Redesigning a helical minibinder against ribosomal protein bL21

The target was the large ribosomal subunit protein bL21 from an unclassified member of Candidatus Omnitrophota, and the stretch used here may be only one domain of it. In bacteria, bL21 is a component of the large ribosomal subunit, where it contacts ribosomal RNA.

Target sequence: MSGYAIVEAGGRQWRVEPGTQLRVNRLDAAVGSRHVIDRVLLAGDGTTVQVGQPYLPGAKVLCEVLEQTKGPKVITYKFRRRENYRKTVGHRQQLTKLLVKDIQI

The site combined strands and loops. Tyr4, Ile6, Leu41, Leu42, Val49 and Val51 of the target offered a largely greasy strand surface. Arg12, Gln13, Trp14 and Arg15 formed a more polar, positively charged stretch, with Arg23 also in the site. Around these lay two loop regions, one running from Asp45 to Thr48 and the other from Gly52 to Pro54.

The binder was a minibinder of 88 residues, and two of its helices, the first and the fourth, did most of the work.

Starting sequence: GEEEEEQTEAEDKYLRLVYKIAKEMVKMLKNGGSPDDILEFLKKQPGFSEKMIRKLEKIIKNSQSPDEMIHRILQALMDEEPEMLEEQ

A model of the two together, with the target as the first chain:
């Protein structure tokens, strides 16, 4: 049934189990819709573990899109050397919050 | 903000290590590796405290099968909070 997994989403690896909330790079998905993570690197159920090479075939992590949000403000330093000018540029990365509902091996 | 990003990045790095370890342990045991071989491999991995190594050694000695050993090692690694490389 369910247990835990390490998955790859948004260029990062995440430890997940049912109830885990992830903040990944923005996905083009409506809030309330389902999202499936199929890049599962390993998964365990409390008695056994399966390790993918690199991904477990047929393994899925079922998620619900909770919200589309922005991450913490990130300061990007920019400067123009010839003009003896420095400017700090702040921006916020667009993120999608996912709720892990189930892990299917 | 910056603290959350650093923690997420450290967690990502740790999970990459855990997956690498998992792959190698599976390979070693399928090729006839011994429990001692697994322990020596784990001792060579960066970032594991002496307490963690002792915990892993007990798991290796108390496991009755290769599958149980891998599962319990990975669960112990997954239960540990990611260590931040904050100190020099």
């Amino acid at each position: 049934m369910s247990g835990y997994a390490i998955v790859e989403a948004g260029g990062r690896q995440w430890r997940v189990e049912p109830g885990t909330q992830l903040r990944v790079n923005r996905l083009d998905a409506a809030v309330g819709s389902r999202h499936v993570i199929d890049r599962v690197l390993l998964a365990g159920d409390g008695t056994t573990v399966q390790v993918g090479q690199p991904y477990l075939p047929g393994a899925k992590v079922l998620c619900e899109v909770l919200e589309q949000t922005k991450g913490p403000k990130v300061i990007t330093y920019k400067f123009r050397r010839r003009e003896n000018y420095r400017k700090t540029v702040g921006h916020r990365q667009q993120l999608t919050k996912l709720l892990v509902k189930d892990i299917q091996i | 903000g910056e603290e959350e990003e650093e923690q997420t990045e450290a967690e990502d790095k740790y999970l990459r290590l855990v997956y690498k370890i998992a792959k190698e342990m599976v390979k070693m045991l399928k090729n006839g590796g011994s429990p001692d071989d697994i322990l020596e491999f784990l001792k060579k991995q960066p970032g594991f405290s002496e307490k963690m190594i002792r915990k892993l050694e007990k798991i290796i000695k108390n496991s009755q099968s290769p599958d149980e050993m891998i599962h319990r090692i990975l669960q112990a690694l997954m239960d540990e909070e990611p260590e931040m490389l904050e100190e020099q």

In the starting model, the binder's Leu15, Val18, Tyr19, Ala22 and Val26 on helix 1 faced the target's strands, while Thr8, Asp12 and Arg16 met the stretch from Gly11 to Trp14. On helix 4, Ile70 and Leu74 lay against the target's Val49, His71 met the loop at Gly46, and Met78 covered Tyr4, Ile6 and Arg15. Every structure and every outcome described here was computed from modelled complexes of binder and target; nothing was measured. Each round was compared with the parent sequence, meaning the best design up to that point.

Round 1. The substitution was M78W, on helix 4. The modelled interface deteriorated. Met78 had rested on the target's Tyr4, Ile6 and Arg15, and its backbone had hydrogen-bonded to Arg15. Trp78 kept those three neighbours and added Leu42, but the backbone hydrogen bond was gone. The broad aromatic ring was probably too large to fit without disturbing that arrangement. The parent sequence kept Met78.

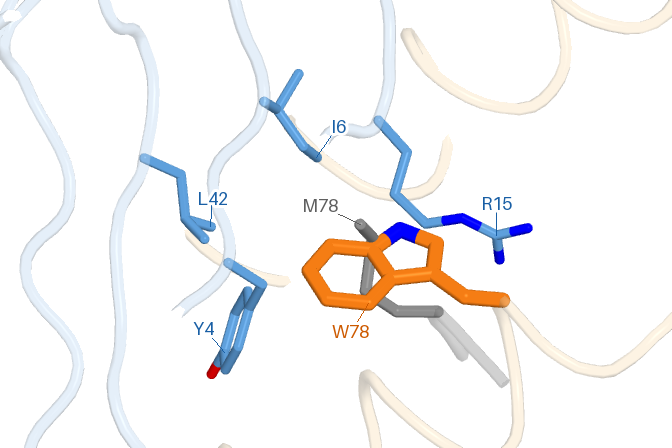
M78W, with the old side chain in gray, the new one in orange and the target's Tyr4, Ile6, Arg15 and Leu42 in blue. The close-ups each come from a single predicted structure, whose polar contacts are dashed; the text goes by what most predictions agree on, which may be fewer bonds.

Round 2. Next came Y19R, in the middle of helix 1. It underperformed the parent sequence in silico by a wide margin. Tyr19 had sat against the target's Leu41, Val51, Gly52 and Pro54, with its side chain hydrogen-bonded to the backbone of Gly52 and Pro54. Arg19 touched only Ile6 and Leu41, and the whole binder settled differently on the target. A likely reason is that a charged side chain suited this greasy patch poorly. Tyr19 stayed.

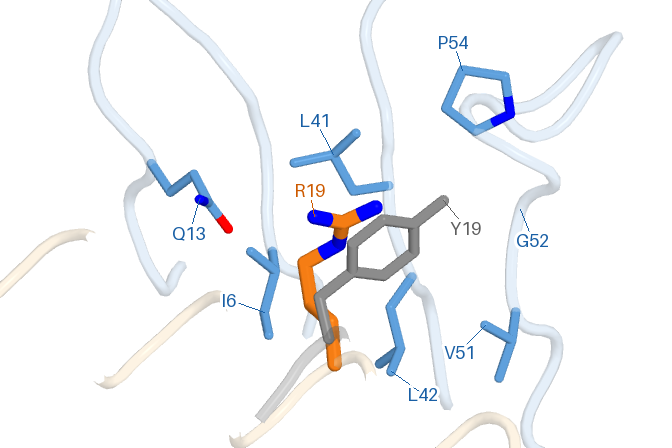
Y19R, drawn with the target's Ile6, Gln13, Leu41, Leu42, Val51, Gly52 and Pro54.

Round 3. D12S changed a helix 1 residue beside the target's Arg12. The prediction was essentially unchanged. Asp12 had leaned on Arg12 and hydrogen-bonded through its side chain to the backbone of Gln13. Ser12 kept the hydrogen bond and gave up the contact with Arg12, taking a negative charge away from a positive one. That loss apparently cost little in the model. With no gain to carry forward, Asp12 remained.

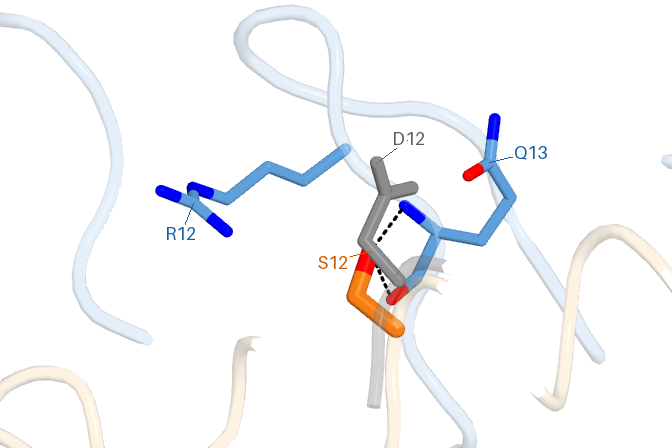
D12S, drawn with the target's Arg12 and Gln13.

Round 4. The substitution was H71S, on helix 4 where it met the target's loop. The modelled interface improved, and Ser71 entered the parent sequence. His71 had hydrogen-bonded to the backbone of Gly46 and rested on Gly46, Thr47 and Thr48. Ser71 hydrogen-bonded to the backbone of all three and still lay against the two threonines. Elsewhere, the binder's Glu11 gained a salt bridge with the target's Arg15, and Gln75 reached Tyr4. The smaller side chain may simply have fitted better against the loop.

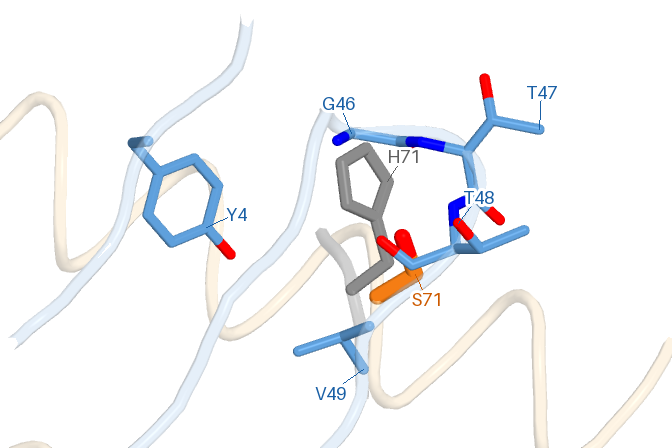
H71S, drawn with the target's Tyr4, Gly46, Thr47, Thr48 and Val49.

Round 5. M78Q returned to position 78, now with Ser71 in the background. This version underperformed the parent sequence. Gln78 made a side-chain hydrogen bond to the target's Tyr4 and stayed near Arg15, but it lost Ile6 and the backbone hydrogen bond to Arg15. Glu11's salt bridge with Arg15 disappeared as well. Gln is polar where Met is greasy, which probably made it a poorer partner for Ile6. Met78 was retained.

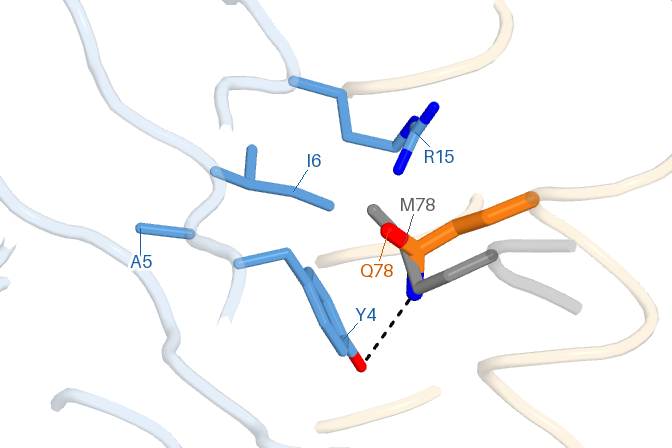
M78Q, drawn with the target's Tyr4, Ala5, Ile6 and Arg15.

Round 6. Three substitutions arrived together: E2Y + S71F + M78Y. The combination fared far worse in silico. Tyr2 found no lasting partner on the target. Phe71 gave up Ser71's hydrogen bonds to the loop and turned to Tyr4, Gly46 and Val49, while Tyr78 kept its neighbours but lost the backbone hydrogen bond to Arg15. The binder also shifted on the target. Two bulky aromatic residues on helix 4 may have been hard to accommodate, though this round could not apportion the blame. None of the three was kept.

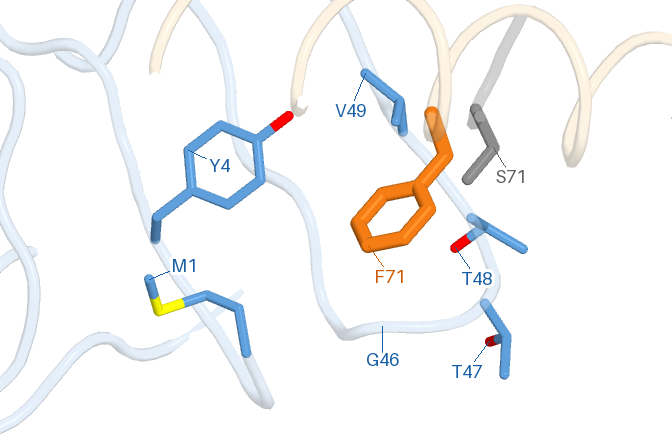
S71F, drawn with the target's Met1, Tyr4, Gly46, Thr47, Thr48 and Val49.

Round 7. E4Q removed a negative charge near the start of helix 1. The predicted outcome held steady. Neither Glu4 nor Gln4 had a lasting contact with the target in these models, which fits the flat result. The binder's Glu11 lost its packing against Arg15 but was not reported to lose the salt bridge. Glu4 stayed in the parent sequence.

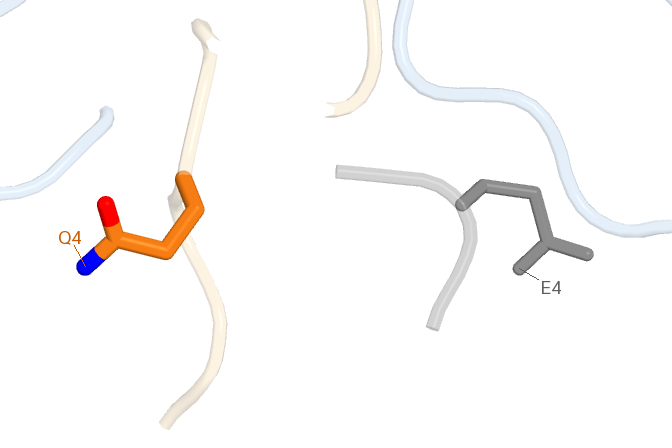
E4Q, with the old binder laid onto the new pose and no target residue close enough to be drawn.

Round 8. E5Q made the same kind of change one residue along. Again the model registered no real difference. Glu5 had no steady partner in the parent model, and Gln5 made only a glancing contact with the target's Arg12. So slight a contact gave little reason to expect a change in predicted binding. Glu5 was kept.

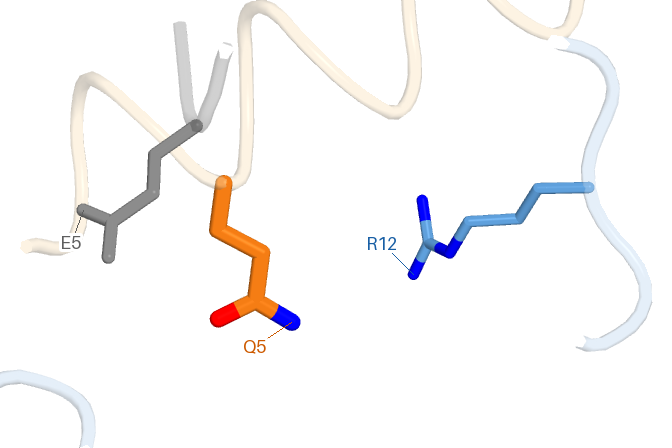
E5Q, with the old binder laid onto the new pose and the target's Arg12 drawn.

Round 9. The substitution was L74Y, on helix 4. The modelled interface deteriorated severely. Leu74 had touched only the target's Val49. Tyr74 touched Val49, Tyr4, Ile6 and Leu42, and its side chain hydrogen-bonded to the backbone of Tyr4 and Ala5. Yet on helix 1, Arg16 lost its hydrogen bonds to Gly11 and Gln13. The new local contacts do not explain the poor result; one possibility is that the larger side chain forced adjustments elsewhere. Leu74 remained.

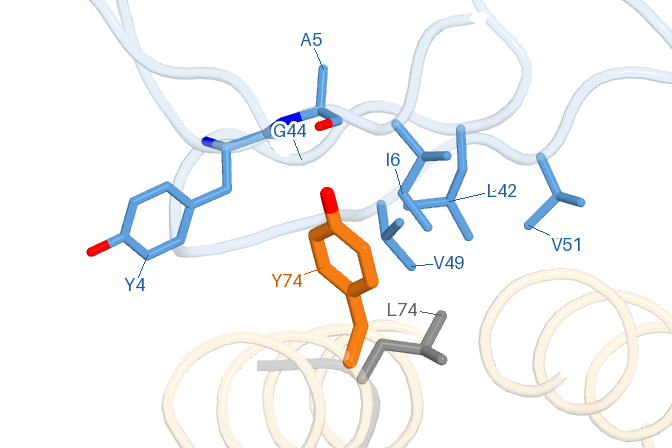
L74Y, drawn with the target's Tyr4, Ala5, Ile6, Leu42, Gly44, Val49 and Val51.

Round 10. E2Y was tried alone, at the start of helix 1. It performed on a par with the parent sequence. Glu2 had no lasting contact, whereas Tyr2 formed a side-chain hydrogen bond to the backbone of the target's Lys73. A single contact at the edge of the interface was perhaps too marginal to matter. The result also suggested that E2Y was not the main problem in round 6. Glu2 stayed.

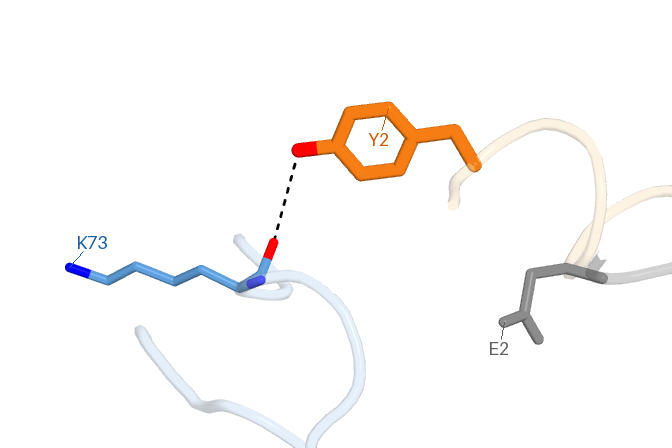
E2Y, with the old binder laid onto the new pose and the target's Lys73 drawn.

Round 11. M78W was tested again, this time beside Ser71 rather than His71. It fell far behind the parent sequence in silico. Trp78 still covered the target's Tyr4, Ile6 and Arg15, but the backbone hydrogen bond to Arg15 was lost once more. Glu11 also lost its salt bridge with Arg15, and Asp12 let go of Arg12. As in round 1, the size of the Trp ring is the plainest suspect. Met78 survived again.

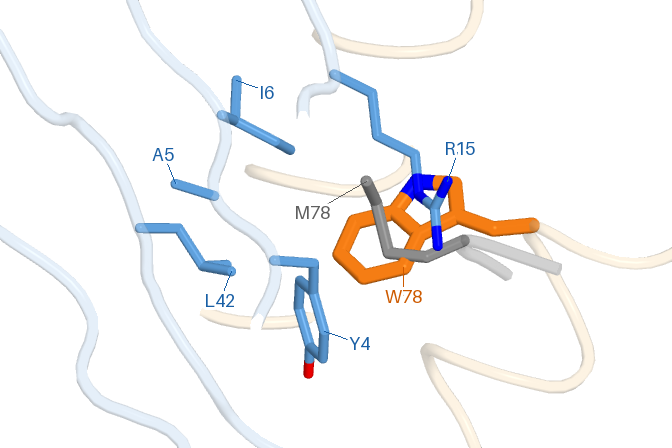
M78W in the later parent sequence, drawn with the target's Tyr4, Ala5, Ile6, Arg15 and Leu42.

Round 12. M78I put a branched aliphatic residue at the same position. The prediction barely moved. Ile78 touched Tyr4, Ile6 and Arg15 just as Met78 had, and it preserved the backbone hydrogen bond to Arg15. Both side chains are greasy and neither is aromatic, which probably explains why one could stand in for the other. With nothing gained, Met78 was carried forward.

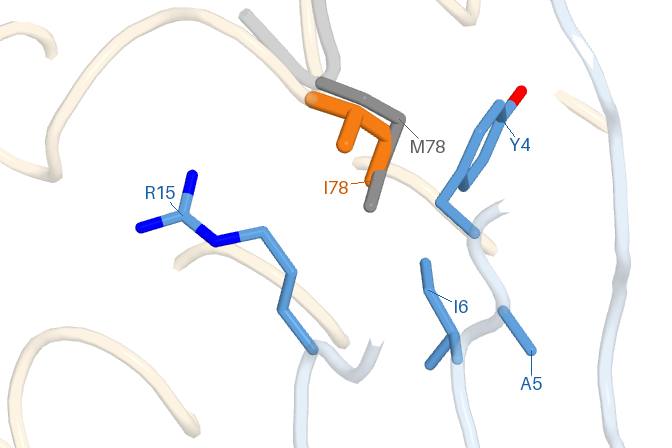
M78I, drawn with the target's Tyr4, Ala5, Ile6 and Arg15.

Round 13. S71N placed a larger polar side chain against the loop. The modelled interface deteriorated. Asn71 hydrogen-bonded to the target's Tyr4 and to the backbone of Gly46, but Ser71's hydrogen bonds to the backbone of Thr47 and Thr48 were lost. Gln75 dropped its hydrogen bond to Gly46, and Glu11 its salt bridge with Arg15. The extra bulk may have been unwelcome here. Ser71 held its place.

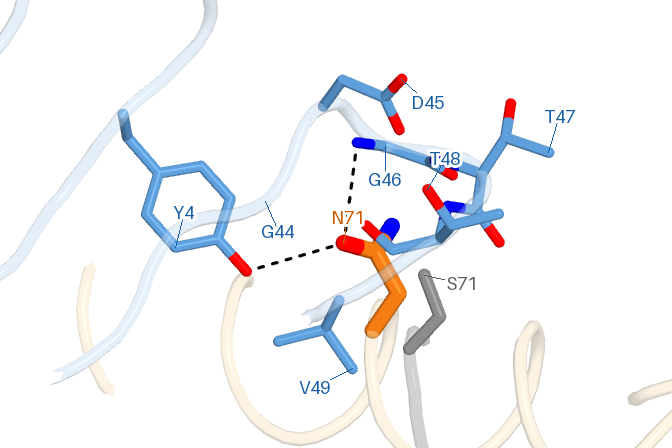
S71N, drawn with the target's Tyr4, Gly44, Asp45, Gly46, Thr47, Thr48 and Val49.

Round 14. E4K + Y19F + A22V altered helix 1 at three points. The trio underperformed by a large margin. Lys4 made no lasting contact. Phe19 stayed against Leu41 and Val51 and added Leu42, but without Tyr's hydroxyl it lost the hydrogen bonds to the backbone of Gly52 and Pro54. Val22 moved from Val51 to Leu42. The missing hydroxyl is a plausible contributor, but the three changes were never separated. The parent sequence was left as it was.

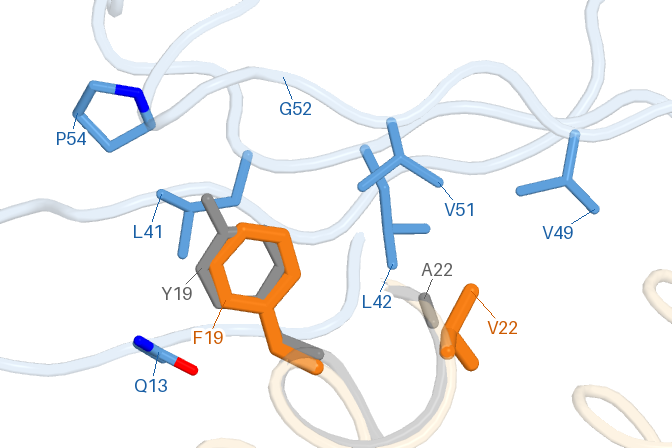
Y19F and A22V, drawn with the target's Gln13, Leu41, Leu42, Val49, Val51, Gly52 and Pro54.

Round 15. S71A trimmed position 71 further. It outperformed the parent sequence in silico, so Ala71 replaced Ser71. Ser71 had hydrogen-bonded to the backbone of Gly46, Thr47 and Thr48. Ala71 could make none of those bonds, yet it lay against Thr47, Thr48 and Val49. Small size and a nonpolar surface seemed to count for more here than side-chain hydrogen bonding.

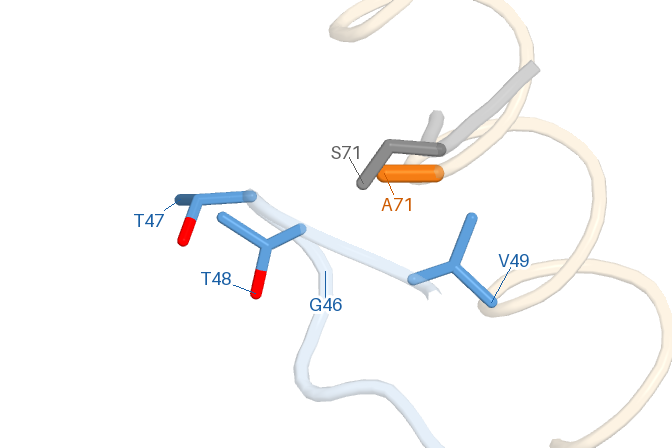
S71A, drawn with the target's Gly46, Thr47, Thr48 and Val49.

Round 16. G1A + L15I + E81L were introduced together. The modelled interface deteriorated. Ala1 lost a faint contact with the target's Pro72, Ile15 kept all of Leu15's neighbours, and Leu81 settled against Arg15. Meanwhile, Glu5 lost a salt bridge with Arg12 and Glu11 lost its own with Arg15. Replacing Glu81 also removed a negative charge near Arg15, which may have hurt, but no single change could be held responsible. All three were dropped.

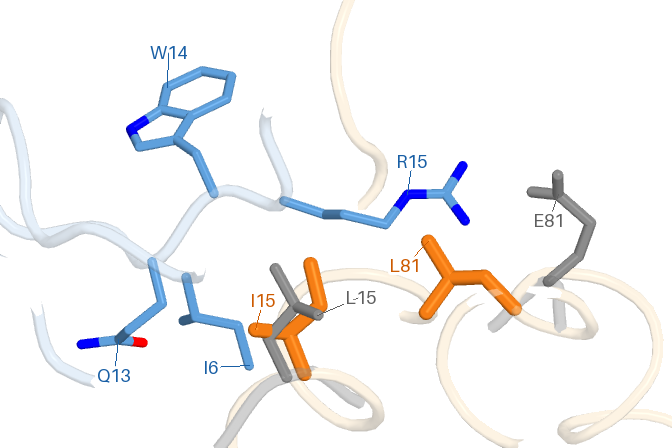
L15I and E81L, drawn with the target's Ile6, Gln13, Trp14 and Arg15.

Round 17. M78F brought another aromatic residue to position 78. It underperformed the parent sequence. Phe78 remained against Tyr4, Ile6 and Arg15, but the backbone hydrogen bond to Arg15 was missing, as it had been with Trp, Tyr and Gln. A rigid ring was probably a poorer fit than Met's flexible chain. Met78 stayed.

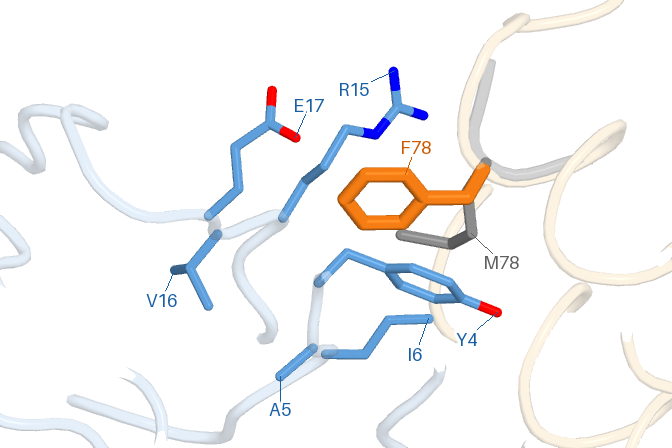
M78F, drawn with the target's Tyr4, Ala5, Ile6, Arg15, Val16 and Glu17.

Round 18. E6R + T8M + V18I changed three positions on helix 1. Together they outperformed the parent sequence, and all three were adopted. Met8 touched the target's Arg12 and Trp14, as Thr8 had, and Ile18 kept Val18's place against Ile6. Arg6 made no lasting contact. Met and Ile offer more greasy surface than Thr and Val, which may have helped, but the contributions were not separated.

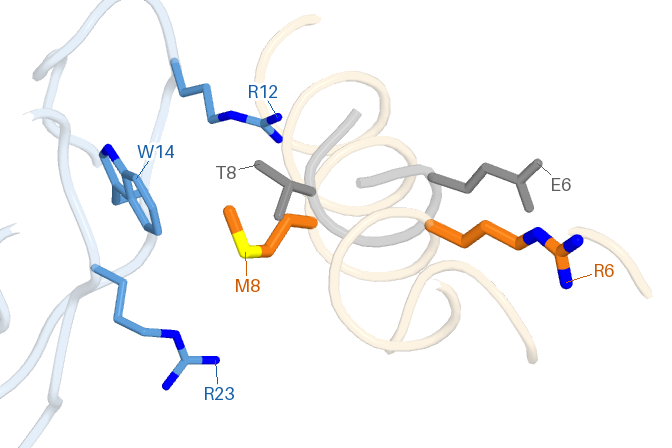
T8M and E6R, drawn with the target's Arg12, Trp14 and Arg23.

That last parent sequence was the best design overall, and it was predicted to be far better than the start. It differed from the start by E6R, T8M, V18I and H71A.

Final sequence: GEEEERQMEAEDKYLRLIYKIAKEMVKMLKNGGSPDDILEFLKKQPGFSEKMIRKLEKIIKNSQSPDEMIARILQALMDEEPEMLEEQ

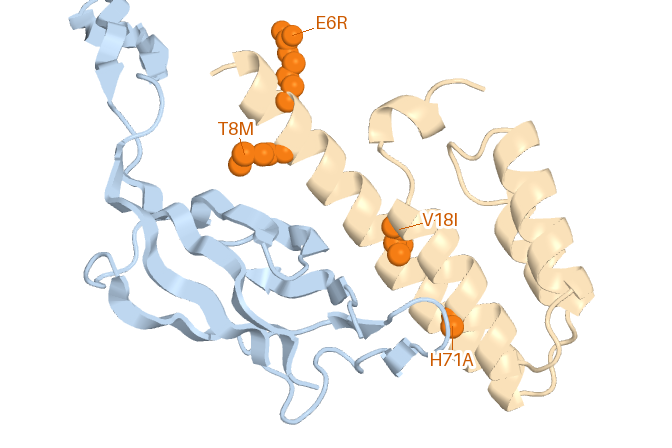
The whole final complex, with the target in pale blue, the binder in pale orange and the side chains that differ from the start as orange spheres.

What, then, does this target want from a binder? The predictions favor a greasy core on two helices. On helix 1, Tyr19 looks valuable because it pairs an aromatic ring with hydrogen bonds to the backbone of the target's Gly52 and Pro54. Arg there was far worse, and Phe was too, though only in company. Leu15, Ile18, Ala22 and Val26 line the same greasy surface, but none was tested alone.

On helix 4, position 78 favors a flexible or branched aliphatic side chain. Met and Ile were equivalent, while Trp, Phe and Gln each did worse alone, and Tyr failed within a combination. Position 71 favors something small: Ala beat Ser, Ser beat His, and Asn lost to Ser. Leu74 is best left alone, since Tyr was far worse despite its added contacts.

Toward the target's arginines, acidic residues are sensible partners. The salt bridge between the binder's Glu11 and the target's Arg15 vanished in several of the poorer rounds, though Glu11 itself was never changed. Single charges at positions 4, 5 and 12 could be removed with little predicted effect. The broadest caution is that extra contacts did not guarantee a better prediction: the things to avoid are bulky rings on helix 4 and a charge in place of Tyr19.